# Tuning a nanobody against a STAS domain protein

The starting design is a 122-residue nanobody whose three binding loops, CDR1, CDR2 and CDR3, rest on a mostly helical surface of its target, a STAS domain-containing protein from Leptotrichiaceae. Nothing here is measured: every structure and every outcome is a computed prediction.

Target sequence: MDNFLYAKLNNEYVFKICGKATMKNSKIFSDFVDDKINESEGISFDMSETTYMDSTFLGLVAKYSIDVKMNKGKSLVILNPSEEAYMFLKQTGIIKFIELISKEDISNYTEHISGNDFSNMDEKSKYILEMHEILMGLNEENEKVFKPVVDAMKKVIK

Starting nanobody: EVQLVESGGGLVQPGGSLRLSCAASGFSFRYYIMSWVRQAPGKGLEWIGRITLSGNTNYNPSLKSLVTISRDNSKNTLYLQMNSLRAEDTATYYCARAYIGSSSGIGDLGIWGQGTTVTVSS

Residues are numbered sequentially along each chain, not by an antibody scheme. In CDR1, the binder's S28, Y31 and Y32 meet target residues E133, I134, G137, E143 and K154. In CDR2, T52 leans on the target's M70. In CDR3, R97 forms a salt bridge with target E143, Y99 lies along the target from G137 to E143, and I100 reaches a hydrophobic patch made of target I66, F97 and L138.

Each variant is built from the best design so far, called the parent, and compared with it.

## 1. Y99T

This substitution trades a CDR3 tyrosine for threonine. In the parent, Y99 lies against the target's G137, L138, N139, E140 and E143, and hydrogen-bonds to E143.

I'd call Y99T a loser for predicted binding, so the starting design remains the parent. The variant cannot be placed reliably on the target. Threonine keeps a hydroxyl, but it is probably too short to cover the surface that the ring spans.

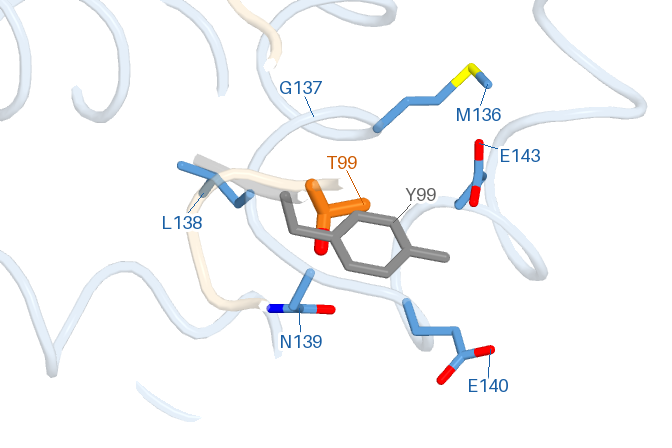
Y99T beside target residues M136 to E140 and E143, with the old side chain in gray, the new one in orange and the target's residues in blue. Dashes in these pictures mark polar contacts in a single prediction; the text counts only contacts that most of the models share.

## 2. I100V

Next door in CDR3, isoleucine becomes valine, one carbon smaller. I100 touches the target's I66, F97, G137 and L138, and its backbone hydrogen-bonds to that of G137.

Applied to this binder, I100V is predicted to be highly beneficial, and the variant becomes the parent. V100 has the same neighbors and the same backbone bond, so the contacts alone don't explain the gain. Perhaps the smaller branched side chain lets the loop settle more comfortably onto the patch.

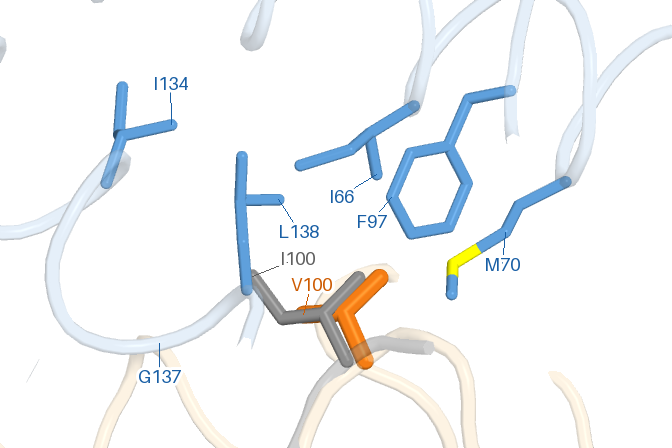
I100V among target residues I66, M70, F97, I134, G137 and L138.

## 3. S28T

In CDR1, serine gains a methyl group to become threonine. S28 rests against the target's E133 and hydrogen-bonds to both E133 and K154.

Here's the takeaway for S28T: predicted binding deteriorates sharply, and serine stays. No dependable arrangement of the complex emerges. Threonine could make the same bonds in principle, but its branch may crowd the site or turn the hydroxyl away from its partners.

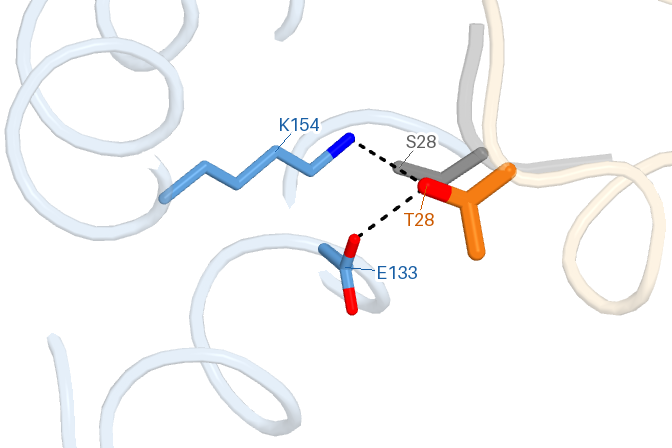
S28T with target residues E133 and K154.

## 4. G101I

A CDR3 glycine gives way to hydrophobic isoleucine. Having no side chain, G101 only grazes the target's F97 and L138.

The G101I variant is predicted to associate far less readily than the parent, and is set aside. Yet I101 contacts target K96, F97 and L138 and adds a backbone hydrogen bond to L138. These added contacts don't account for the loss. A branched, greasy side chain may strain the loop or be a poor neighbor for the lysine's charge.

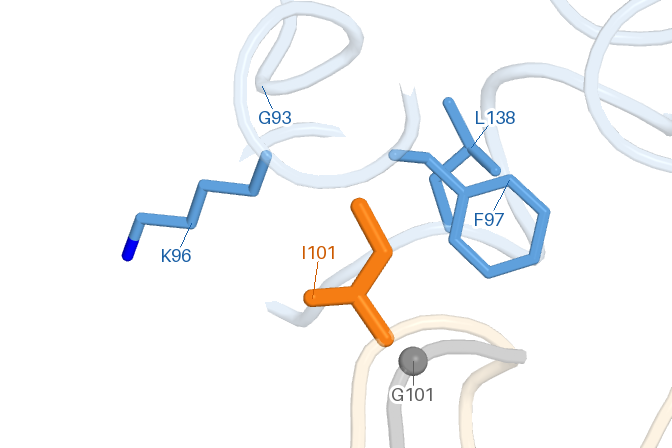
G101I near target residues G93, K96, F97 and L138.

## 5. Y31H

This substitution exchanges one aromatic ring for another in CDR1. In the current parent, Y31 lies across E130, E133 and I134 on a target helix.

Set against the parent, Y31H is expected to be a much weaker binder, so tyrosine is kept. The variant's position on the target is uncertain. Histidine is smaller and more polar, and likely covers I134 and the carbon stems of the glutamates less well.

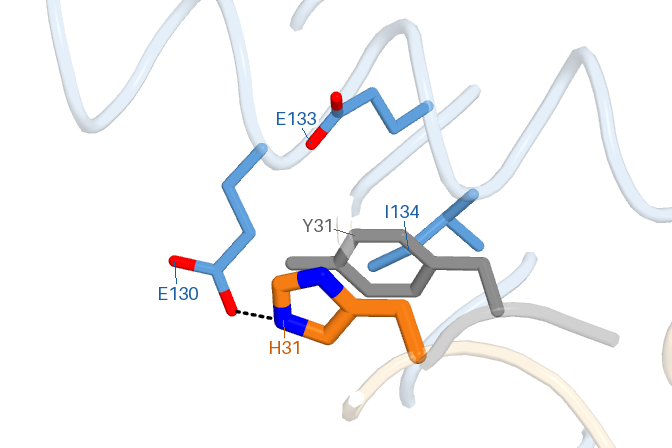
Y31H alongside target residues E130, E133 and I134.

## 6. V100L

Leucine lengthens the binder's side chain at position 100 and moves its branch outward. V100 contacts the target's I66, F97, G137 and L138, with a backbone hydrogen bond to G137.

On the predictions, I'd call V100L a step down, and valine remains. L100 holds on to target G137 and L138, backbone bond included, but loses I66 and F97. Since valine also outranks isoleucine, this patch seems to reward a compact fit over extra hydrophobic bulk.

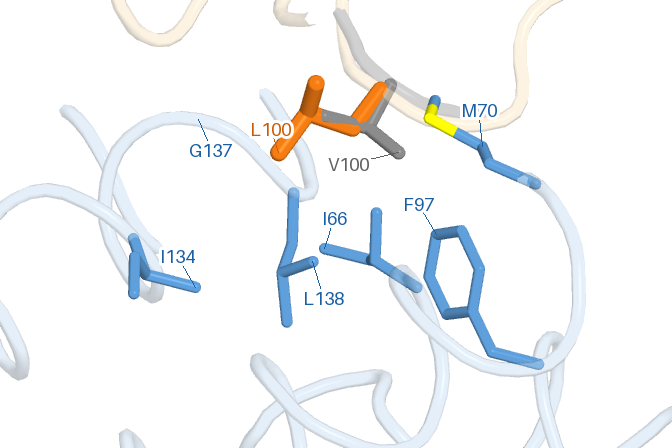
V100L among target residues I66, M70, F97, I134, G137 and L138.

## 7. S54N

In CDR2, a serine hydroxyl is exchanged for an asparagine amide. S54 makes a hydrogen bond to the target's N71.

In this binder, S54N is predicted to benefit binding, and it joins I100V in the parent. N54 still bonds to N71 and now also rests against target M70. The longer side chain plausibly adds packing without giving up its polar partner.

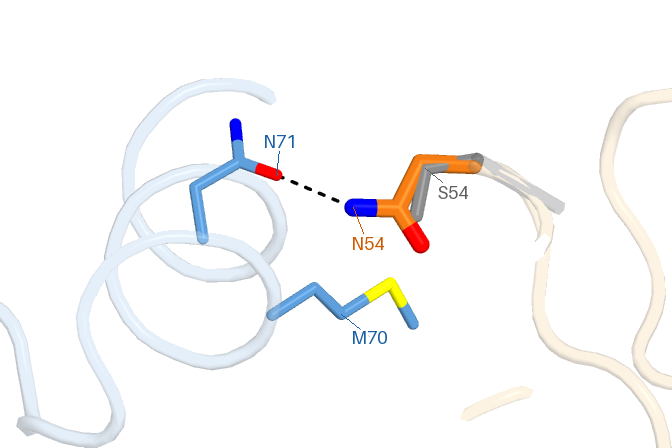
S54N with target residues M70 and N71.

## 8. G101P

Proline replaces the CDR3 glycine, which makes only glancing contact with the target's F97 and L138.

The takeaway for G101P is that computed binding falls steeply, leaving the parent unchanged. The model finds no trustworthy placement for this variant. Proline restricts the backbone and has no amide hydrogen to donate, either of which could disturb the loop beside the binder's V100.

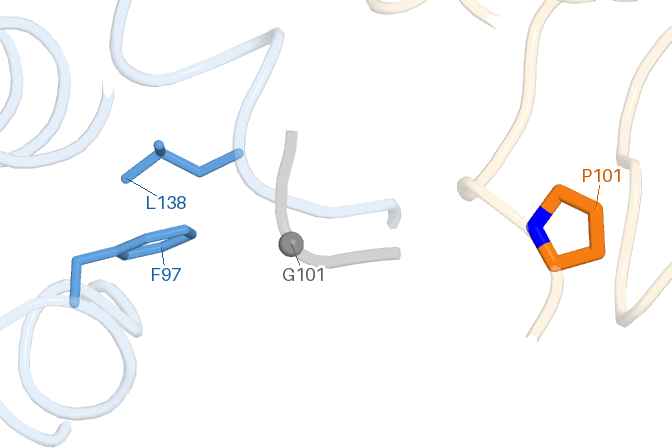
G101P, laid onto the parent's pose, near target residues F97 and L138.

## 9. T52M, N56I and G101D

This variant changes CDR2 and CDR3 together. In the parent, T52 leans on the target's M70, N56 hydrogen-bonds to the backbone of M70, and G101 brushes target F97 and L138.

The variant is predicted to associate more readily than the parent, and all three substitutions are carried forward. M52 stays against M70, while I56 loses the hydrogen bond and hardly reaches that residue. D101 forms a salt bridge with target K96, contacts F97 and N139, and makes a backbone hydrogen bond to L138.

The salt bridge is an appealing explanation, because isoleucine at 101 makes the same backbone bond and fares badly. Still, none of these substitutions is tested alone, so the credit belongs to the set.

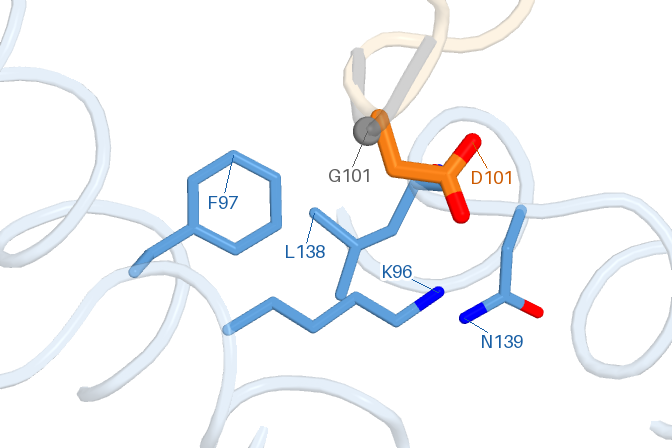
G101D with target residues K96, F97, L138 and N139.

## 10. Y99R

Arginine puts a long, positively charged side chain in CDR3. The tyrosine it replaces covers target G137 through E140, and both touches and hydrogen-bonds to E143.

Set against the parent, Y99R is a far weaker binder in the model, and it is dropped. Arginine might seem a natural partner for target E140 or E143, but no reliable bound structure appears. Taken with Y99T, this suggests that the site values the broad aromatic ring, which neither a hydroxyl nor a charge replaces.

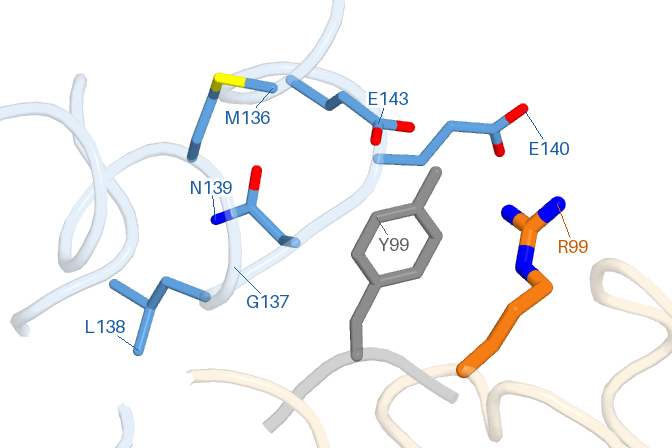
Y99R, laid onto the parent's pose, beside target residues M136 to E140 and E143.

## 11. I56L

In CDR2, isoleucine becomes its isomer leucine. I56 has only a light contact with the target's M70.

I'd call I56L neutral for predicted binding, and the parent keeps isoleucine. L56 skims M70 just as lightly. With so little of the side chain engaged, the position of its branch probably matters little.

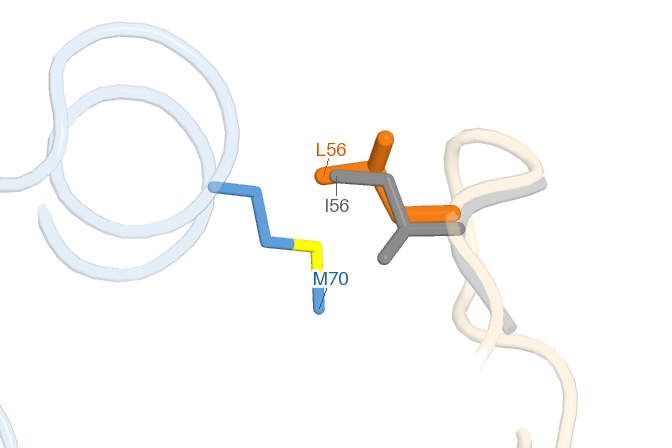
I56L near target residue M70.

## 12. Y32F

This substitution removes the hydroxyl from a CDR1 tyrosine. Y32 sits on the target's G137 and hydrogen-bonds to E143.

Applied here, Y32F is predicted to be about neutral for binding, and the parent stands. F32 keeps the G137 contact without the hydrogen bond. That bond appears dispensable, perhaps because target E143 already has partners in the binder's R97 and Y99.

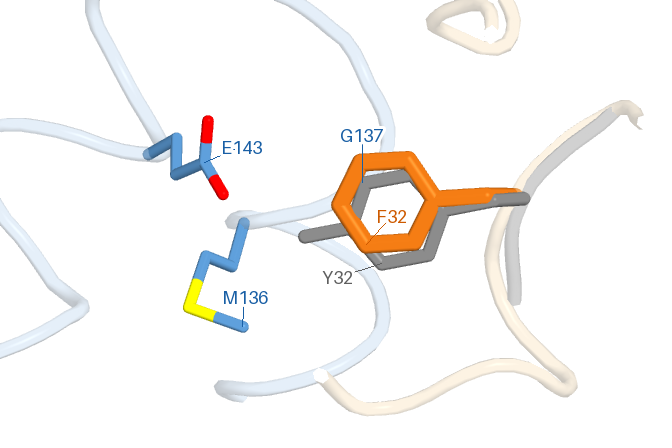
Y32F with target residues M136, G137 and E143.

## 13. S28G, V100P and D101G

Here glycine enters CDR1, and a proline and a glycine enter CDR3. In the parent, S28 hydrogen-bonds to target E133 and K154, V100 sits on the hydrophobic patch, and D101 pairs with target K96. The two CDR3 residues also bond to the target's backbone at G137 and L138.

The takeaway for this trio is that predicted binding deteriorates badly, and none is kept. The complex is too uncertain to read contacts from. The glycines remove the serine hydroxyl and the aspartate charge, and proline may disrupt the backbone pairing, but the blame cannot be divided among them.

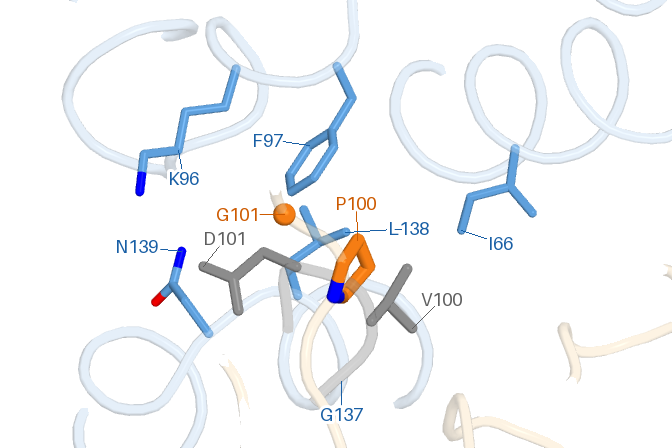
V100P and D101G among target residues I66, K96, F97, G137, L138 and N139.

## 14. S28I, Y32W and R97K

Two CDR1 side chains grow, and a CDR3 arginine becomes lysine. In the parent, S28 bonds to target E133 and K154, Y32 meets target G137 and E143, and R97 makes its salt bridge with E143.

This variant is expected to associate much less readily than the parent, which stays in place. I28 touches target E130 and E133, and W32 touches M136 and G137, both without the old hydrogen bonds. K97 scarcely reaches E143. Elsewhere, the binder's Y31 loses contact with target E133, and its N54 loses the bond to target N71. The whole nanobody may have shifted, though no single substitution can be held responsible.

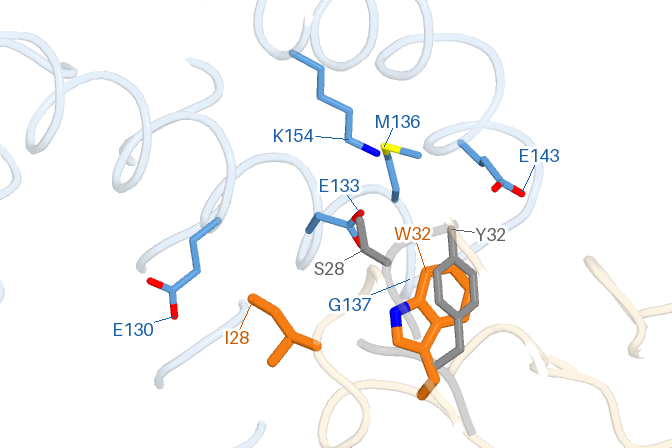
Y32W and S28I with target residues E130, E133, M136, G137, E143 and K154.

## 15. S28W

Tryptophan brings a large aromatic surface to CDR1. It replaces the serine that touches target E133 and hydrogen-bonds to E133 and K154.

Compared with the parent, S28W is predicted to be a much weaker binder, and it is not adopted. W28 lies against target L129, E130 and E133, but the hydrogen bonds are gone. As threonine also does poorly here, the site likely needs a hydroxyl on a very small side chain.

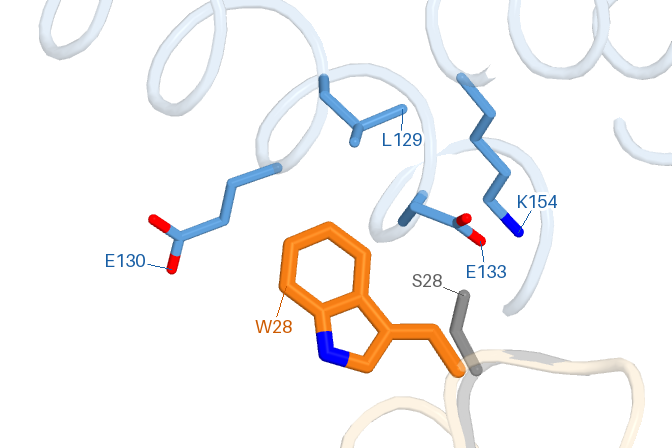
S28W near target residues L129, E130, E133 and K154.

## The best design

The best design is variant 9, which carries T52M, S54N, N56I, I100V and G101D. Its predicted binding is far better than that of the starting design, and its interface is modeled with confidence.

Final nanobody: EVQLVESGGGLVQPGGSLRLSCAASGFSFRYYIMSWVRQAPGKGLEWIGRIMLNGITNYNPSLKSLVTISRDNSKNTLYLQMNSLRAEDTATYYCARAYVDSSSGIGDLGIWGQGTTVTVSS

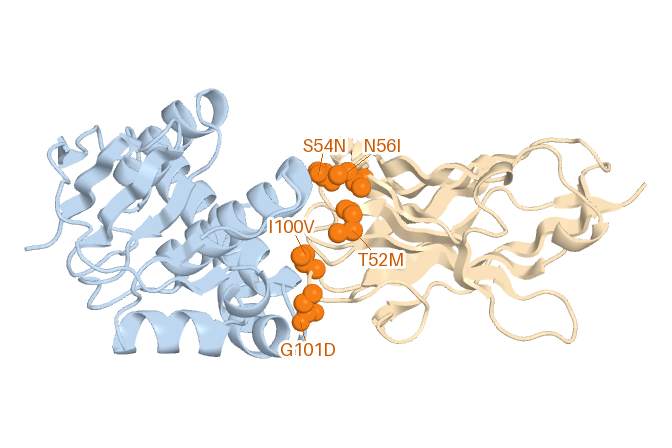
The whole final complex, with the target in pale blue, the binder in pale orange and the side chains that differ from the start as orange spheres.

## What this target wants from a binder

The predictions favor a CDR3 that fits closely around the target's G137 and L138. That means tyrosine at binder position 99 and compact valine at 100, the substitution with the largest gain. The best design flanks them with salt bridges, from R97 to target E143 and from D101 to target K96, although neither is tested in isolation.

In CDR1, the predictions favor serine at 28, bonding to target E133 and K154, and tyrosine at 31, while position 32 accepts either tyrosine or phenylalanine. In CDR2, asparagine at 54 engages target M70 and N71, and M52 and L53 also gather around M70. Position 56 takes isoleucine or leucine about equally well.

The changes to avoid, on these predictions, are anything larger than serine at 28, histidine at 31, loss of the ring at 99, longer side chains at 100, and isoleucine or proline at 101. Added bulk seems to pay only where its shape and polarity match the target surface beneath it.